A binder to this site on the FAS1 domain-containing protein from Paenibacillus faces a mixed chemical problem. The surface is largely helical, with leucine and isoleucine side chains lying among lysine, arginine and glutamate, so a partner has to cover nonpolar atoms while accommodating charges of both signs. All structures and outcomes described here are computed predictions, and none comes from an assay.

Target sequence: MTLKKTTAGVILLSMMLTAAACSSEPKQAATSPAPTTAATAAPQATPTAESQDALNLKGYIAARISQEKIDFLFAEAKSKDGKLILNPVAADSKEKAVKFLSSYFDAALADKVATHYLTDQKADGAIITNTAPFFPGNLLNTQKQDITFDAANTKDQVAFTTKDGVTYTAKKVNDKFVLADAVKK

Starting minibinder, 67 residues: SMTFEEQIIESLKRNKMKDLPEEIKEELAEKALELVKEFNKEKGEYNIYESLDAEDAGELAWILLNQ

Structure prediction before any mutation:
């Protein structure tokens, strides 16, 4: 019995494939079995490109989720004597922790995060985690109206600055935003 | 076979509300889901069912609930 069966929420990616199949089935674009008049169908087939406002929101969401995964992985599971340990639901080694984090951070940042949070000490055979924060600020306590998106944002990179002066940068990797940087001046 | 909406609710309950009584979890998660559905409808240009998985959509719902 492994807790990985509950994290098989990754099976939900098949739901995205189903949704993509629905969106890829715009039969109205080319099918018109009765009428052959192309003039009536032409303008309805073009989907609207994703706006920069939507992309900015996705980058902000991705940055928030990355911080939740920090808490989940390093600040949730405890040993019998109450020491924080690497959450065995997701990882039992540094190598697996980095792999888990790579879904939410770019590869270089995932390695730095794991290096910061994983100590060389163990409790109950599990790695004890560092309680000192790696990231400046507290993104999960921010509200969307209190952040400022960078005017230079693109479809592949979203930067925003919180009220306390931290600039987060999310970048698109494999069609999904991950956190790539967080800097306080 | 859970619907996408049910997956959003379960994500909210697991990730945002694990310390709450179960009846409060259900009520708040349903309210948060309603907010993201209204957001998706009113924006018109942003369809949560095409571009977000259930965890991401749950995060958006939580953002909207806490505004």
């Amino acid at each position: 019995m492994t807790l990985k069966k509950t994290t098989a929420g990754v099976i939900l990616l098949s739901m995205m494939l189903t949704a993509a199949a629905c969106s890829s089935e715009p039969k109205q674009a080319a099918t018109s079995p009765a009428p052959t008049t192309a003039a009536t169908a032409a303008p309805q087939a073009t989907p609207t490109a994703e706006s920069q406002d939507a992309l900015n929101l996705k980058g902000y969401i991705a940055a928030r989720i990355s911080q939740e995964k920090i808490d989940f992985l390093f600040a949730e599971a405890k040993s019998k004597d109450g020491k924080l340990i690497l959450n065995p639901v997701a990882a039992d080694s540094k190598e697996k922790a980095v792999k888990f984090l790579s879904s939410y951070f770019d590869a270089a940042l995932a390695d730095k995060v794991a290096t910061h949070y994983l100590t060389d000490q163990k409790a109950d055979g599990a790695i004890i985690t560092n309680t000192a924060p790696f990231f400046p600020g507290n993104l999960l306590n921010t509200q969307k109206q209190d952040i400022t998106f960078d005017a230079a944002n693109t479809k592949d990179q979203v930067a925003f600055t919180t009220k306390d002066g931290v600039t987060y940068t999310a970048k698109k990797v494999n069609d999904k935003f991950v956190l790539a940087d967080a800097v306080k001046k | 076979s859970m619907t996408f909406e049910e997956q959003i609710i379960e994500s909210l309950k697991r990730n945002k509300m694990k310390d709450l009584p179960e009846e409060i979890k259900e009520e708040l998660a349903e309210k948060a889901l309603e907010l993201v559905k209204e957001f998706n409808k009113e924006k018109g240009e942003y369809n949560i069912y095409e571009s977000l998985d259930a965890e991401d959509a749950g995060e958006l719902a939580w953002i909207l609930l806490n505004q």

In the starting model, binder F39, L60 and I63 lie against a stretch of target helix running from L57 to R64, with loop contacts and salt bridges around them. Each mutant is built from and compared with the reference, the best design so far. Mutations are always in the binder.

Y46R replaces a loop tyrosine that rests against target A54. The mutant is superior by the score and becomes the reference. The arginine finds no lasting partner, and the binder adopts a different pose. Local contacts do not explain the gain, which may come from the new placement as a whole.

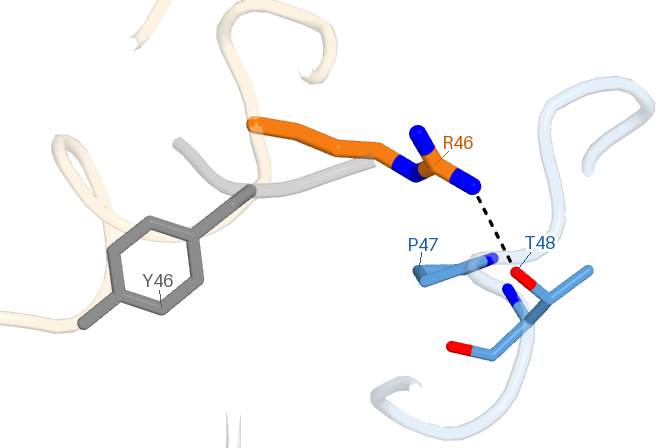
Y46R near target P47 and T48, with the old binder laid onto the new pose, the old side chain gray, the new one orange and target residues blue. Here and below, any dashes link polar atoms that lie close in one sampled model; the discussion ignores those that don't recur across predictions.

R14K, F39A and I63Q come together. Binder R14 only grazes target L13, while F39 in helix 2 meets target L57 and I63 in helix 3 sits against target Y60, R64 and K144. By the score this mutant is far inferior, and it is set aside. No reliable pose emerges. Removing an aromatic ring and making a nonpolar contact polar plausibly erodes the hydrophobic center of the interface, although the three effects cannot be separated.

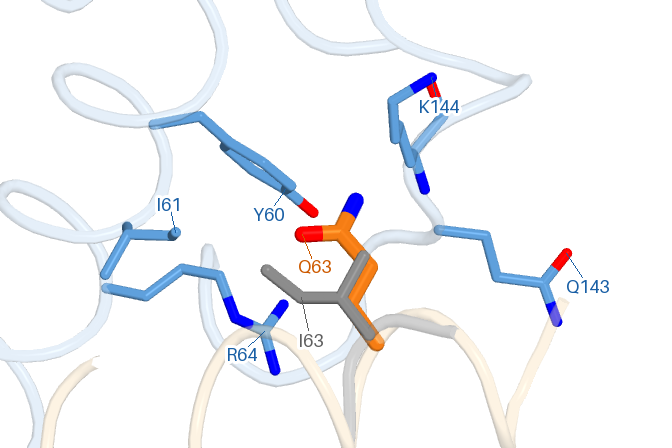
I63Q laid onto the earlier pose, with target Y60, I61, R64, Q143 and K144.

Q67L changes the binder's terminal residue, which brushes target Q145. The result is far inferior by the score, and the reference stands. The binder can no longer be placed with confidence. So faint an original contact does not explain the loss, though an exposed chain end may suit a polar side chain better than leucine.

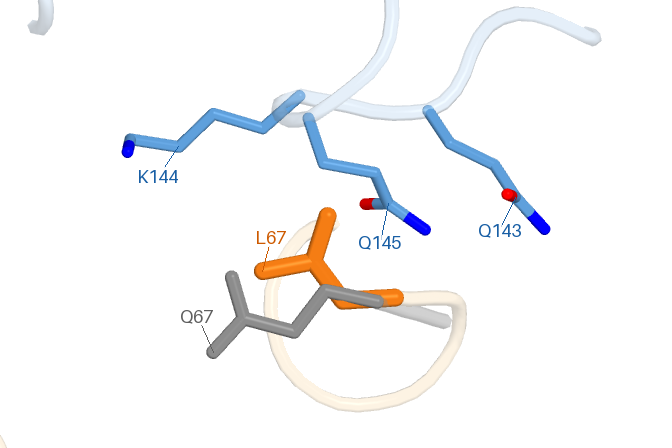
Q67L laid onto the earlier pose, beside target Q143, K144 and Q145.

T3S and L52F alter two loop positions. Binder T3 has no stable contact with the target, and L52 leans on target K58. This pair is superior by the score, and both mutations carry forward. S3 remains unengaged, while F52 reaches target I61 as well as K58. The pose shifts, and packing is lost between binder I48 and target A54 and between binder D56 and target I61. The ring is the likelier contributor, since it can cover both an isoleucine and the hydrocarbon stem of a lysine, but it is not tested alone.

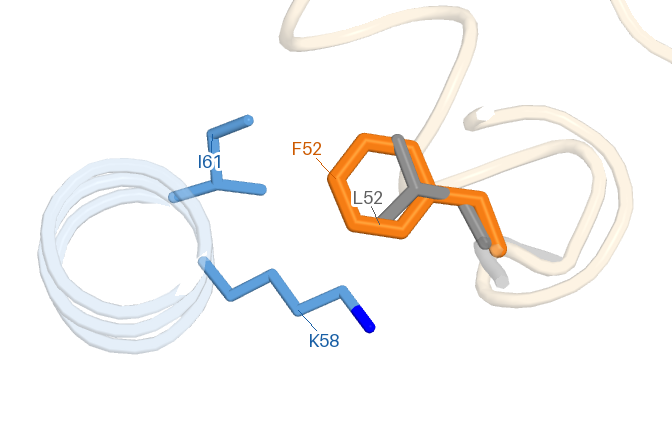
L52F with target K58 and I61, the old binder laid onto the new pose.

N15Y changes a helix 1 residue in marginal contact with target E68, and E27D changes a helix 2 residue with no regular partner. The mutant is inferior by the score and is dropped. In a shifted pose, Y15 lies against target E68 and F72, while D27 stays out of contact. The added packing does not explain the decline, and it shows that a design can gain contacts without improving.

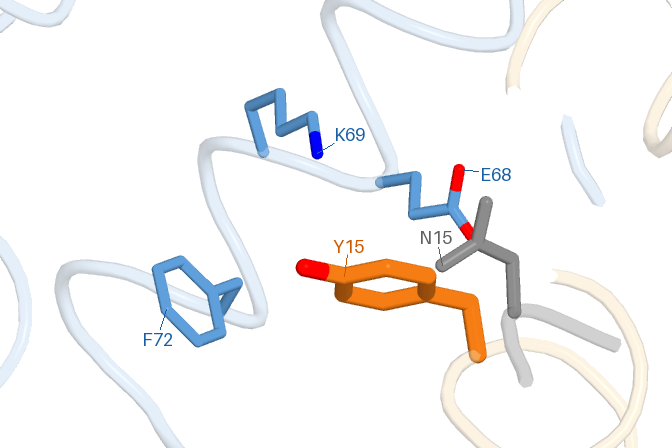
N15Y with target E68, K69 and F72.

E55L replaces a helix 3 glutamate that lies against target I65 and forms a salt bridge with target K69, close to the like charge of target E68. By the score, the leucine mutant is far inferior, so the glutamate stays. The prediction gives no dependable pose. Leucine could offer nonpolar contact but cannot pair with lysine, which suggests that the salt bridge is worth more than relief from the nearby repulsion.

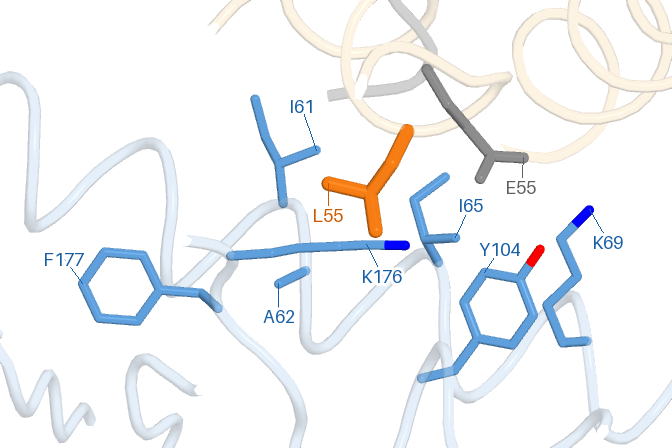
E55L among target residues including I61, I65, K69 and Y104.

R46F and F52Q are combined next. Binder R46 has no persistent contact, whereas F52 covers target K58 and I61. The combination is far inferior by the score and is not kept. F46 now meets target A54 and K58, but Q52 holds no contact, and the pose moves enough to separate binder E55 from target E68. Losing the ring at position 52 probably costs more than any gain at 46, though this pair cannot settle the value of either mutation.

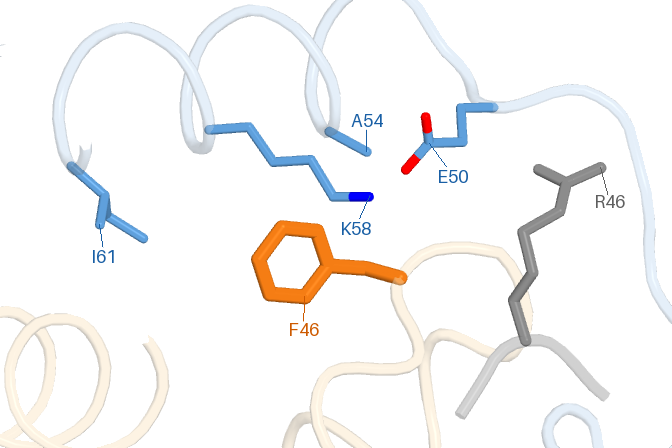
R46F with target E50, A54, K58 and I61, the old binder laid onto the new pose.

E45R reverses the charge of a loop residue that has no steady partner in the reference, while I63V shortens a side chain touching target Y60, I61, R64 and K144. This mutant is far inferior by the score, leaving the reference in place. R45 is also unengaged, and in the shifted pose V63 keeps its other neighbors but loses target I61. The site may need the full reach of isoleucine, although the charge reversal could also contribute.

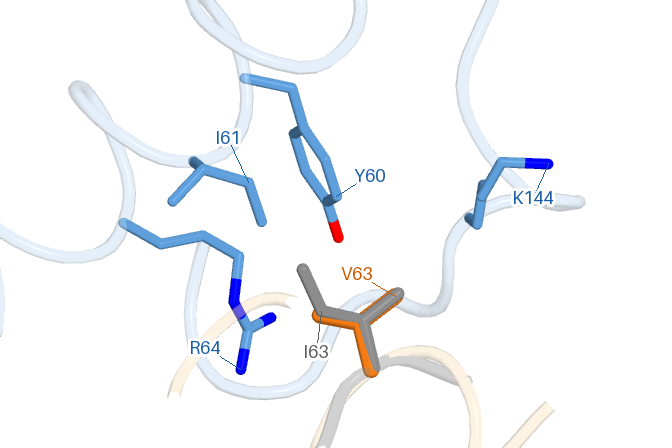
I63V with target Y60, I61, R64 and K144, the old binder laid onto the new pose.

E34S, R46F and D56S form the next mutant. Binder E34 and R46 make no lasting contacts, and D56 only skims target I61 and I65. It is superior by the score, and all three mutations enter the reference. The serines engage the target as little as their predecessors, but F46 settles against target A54 and L57. As the pose adjusts, binder S51 gains a backbone hydrogen bond to target K58. A ring at 46 plausibly helps when F52 is retained, which points to F52Q as the earlier liability. Removing two negative charges may help too.

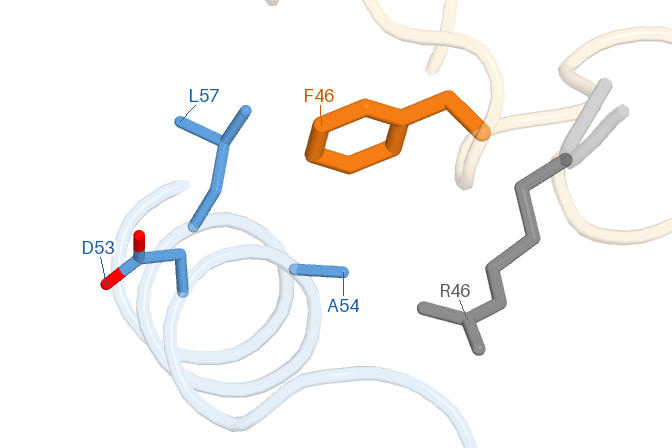
R46F with target D53, A54 and L57, the old binder laid onto the new pose.

L28I alters a helix 2 residue that scarcely reaches target L3, and K43H alters a loop residue with no stable contact. By the score the pair is superior, and both are retained. Neither new side chain holds on to the target. The pose shifts, however, adding packing between binder K18 and target E76 and between binder F46 and target D53. The benefit seems indirect, perhaps a change in how the binder seats its loops, and cannot be assigned to either mutation.

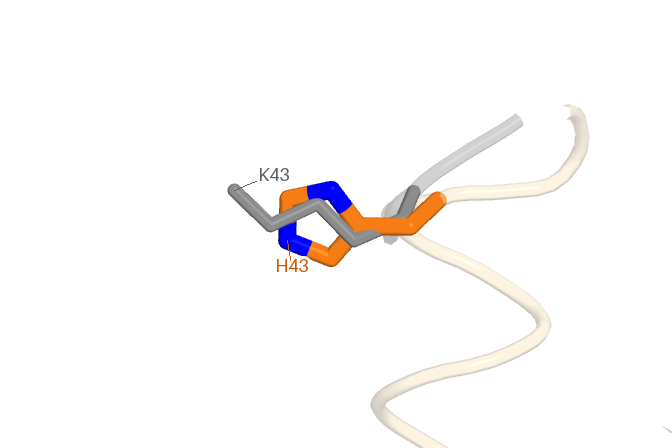
K43H, with the old binder laid onto the new pose and no target residue near enough to draw.

E59F and L60M change neighbors in helix 3. Binder E59 lies across target I61, R64 and I65, forming a salt bridge with that arginine despite the nearby target E68. Binder L60 contacts target L57 and I61. The mutant is far inferior by the score and is discarded. It has no trustworthy pose. Loss of the charge pair is a likely cause, but the bulk of phenylalanine or the flexibility of methionine could also disturb the fit.

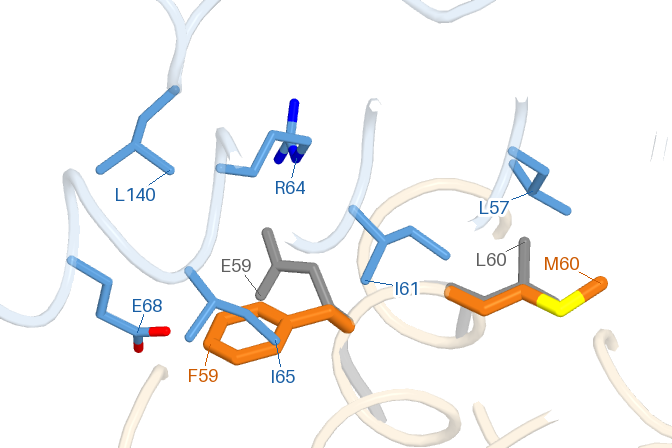
E59F and L60M laid onto the earlier pose, with target L57, I61, R64, I65, E68 and L140.

D53R reverses a binder loop charge with no consistent target contact, and Q67N shortens the terminal residue that lightly touches target Q145. Together they are far inferior by the score, and neither is kept. The binder's placement becomes uncertain, which the original contacts do not explain. Both mutants that replace Q67 fare poorly, and asparagine is polar, so polarity alone may not suffice there. The charge reversal could equally be responsible here.

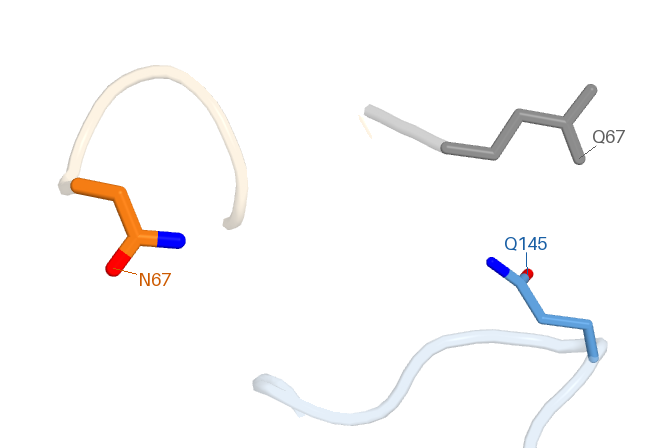
Q67N laid onto the earlier pose, beside target Q145.

F46I replaces the ring lying on target D53, A54 and L57, while E55S replaces the glutamate that contacts target I65 and pairs with target K69. The score marks this mutant as far inferior, and the reference is unchanged. After a shift in pose, I46 retains only target A54, and S55 hardly reaches target I65 and K69. Reduced nonpolar coverage and the missing salt bridge are both plausible causes.

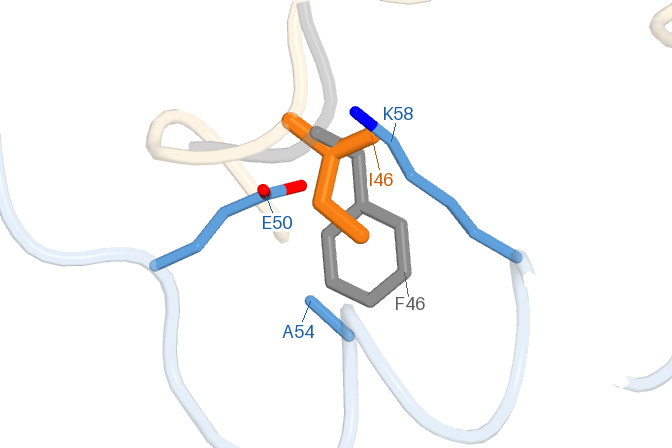
F46I with target E50, A54 and K58, the old binder laid onto the new pose.

E59I, on its own, replaces the glutamate that bridges to target R64 and rests on target I61 and I65. It is far inferior by the score, so E59 remains. No convincing pose is found. Although the neighboring isoleucines might seem to invite a hydrophobic residue, glutamate probably suits them well enough with its methylene groups while also pairing with the arginine.

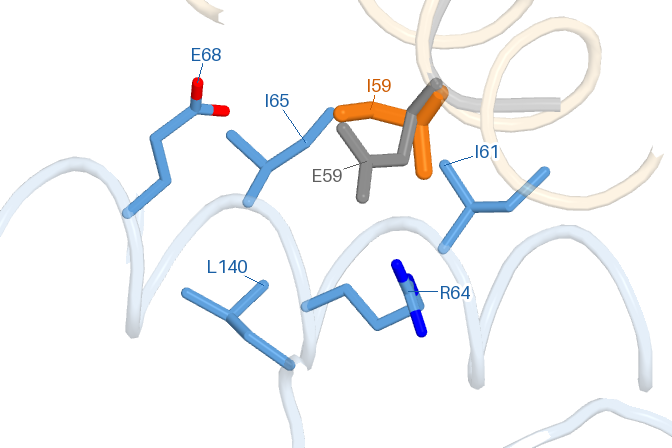
E59I laid onto the earlier pose, with target I61, R64, I65, E68 and L140.

E55D keeps the charge but removes one methylene from the side chain that meets target I65 and K69. This mutant is inferior by the score and is not adopted. In the shifted pose, D55 only grazes target I65 and makes no salt bridge. Together with the leucine and serine mutants, this suggests that position 55 needs both a negative charge and the length to deliver it.

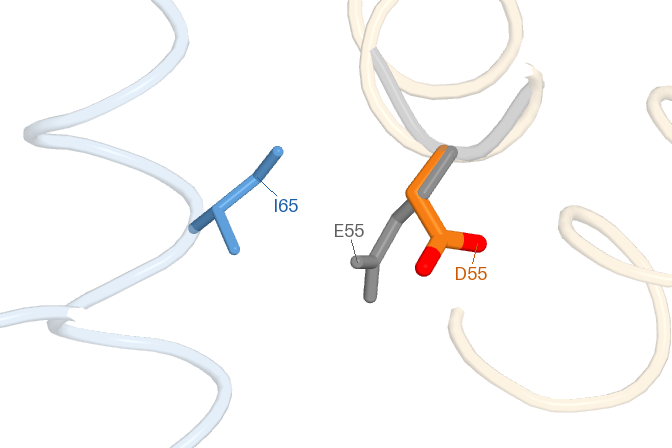
E55D beside target I65, the old binder laid onto the new pose.

E59R puts a positive charge in place of the glutamate that pairs with target R64, lies on target I61 and I65, and sits near target E68. By the score it is far inferior, and the reference holds. The model cannot settle on a pose. Arginine might in principle pair with target E68, but it would also face target R64. The ring, the branched chain and the cation tried here all lack a carboxylate, which supports a central role for the original salt bridge.

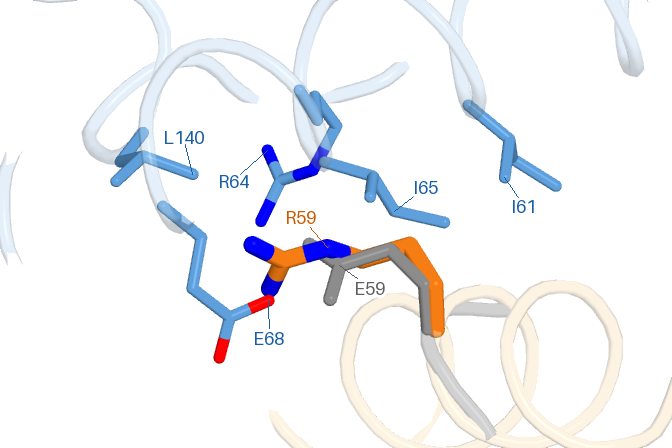
E59R laid onto the earlier pose, with target I61, R64, I65, E68 and L140.

F46L exchanges the ring on target D53, A54 and L57 for an aliphatic chain, and N66D changes a helix 3 residue in faint contact with target Q143. The mutant is inferior by the score and is left behind. The pose shifts and D66 gains a backbone hydrogen bond to target Q143, but L46 touches only target A54. Isoleucine gives the same narrowed contact, so the breadth of phenylalanine probably matters, though neither replacement is tested alone.

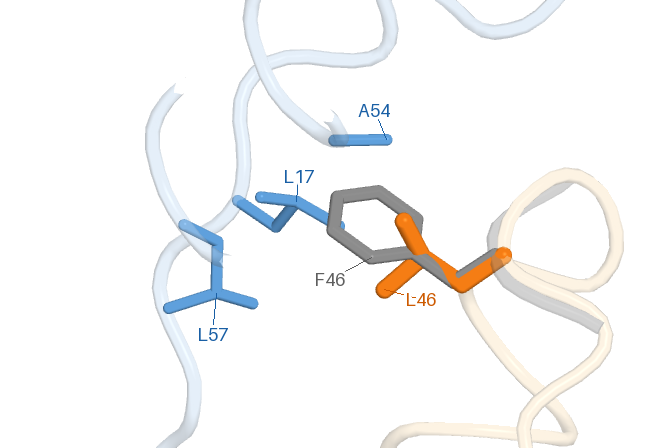
F46L with target L17, A54 and L57, the old binder laid onto the new pose.

The best design overall is the reference established by L28I and K43H. It differs from the start by T3S, L28I, E34S, K43H, Y46F (by way of arginine), L52F and D56S. It is far superior to the start by the score, and its interface is predicted with confidence.

Final sequence: SMSFEEQIIESLKRNKMKDLPEEIKEEIAEKALSLVKEFNKEHGEFNIYESFDAESAGELAWILLNQ

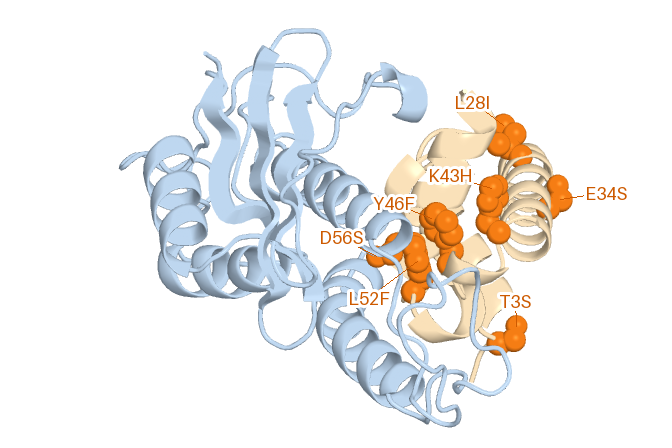
The whole final complex, with the target pale blue, the binder pale orange and side chains that differ from the start shown as orange spheres.

The predictions favor a binder that covers the nonpolar face of the target helix with ample hydrophobic side chains. Binder F39 and L60 meet target L57, with L60 also on target I61, and binder I63 fits against target Y60, R64 and K144. Two loop phenylalanines extend this cover in the final model, F46 over target D53, A54 and L57, and F52 over target L57 and K58, beside the backbone hydrogen bond from binder S51. These preferences rest mostly on combined mutations, and the early gain from replacing Y46 shows that a ring there is not favored in every setting.

The clearest preference is for glutamate at binder positions 55 and 59, where it combines packing with salt bridges to target K69 and R64, respectively. Binder K16 and K18 add modelled salt bridges to target E68 and E76, although neither lysine is varied. The predictions argue against making either glutamate hydrophobic, shortening E55 or reversing the charge of E59. More tentatively, they disfavor smaller or more polar replacements for F39, F46, F52 and I63, and they favor leaving the terminal Q67 as it is, for reasons its contacts do not reveal.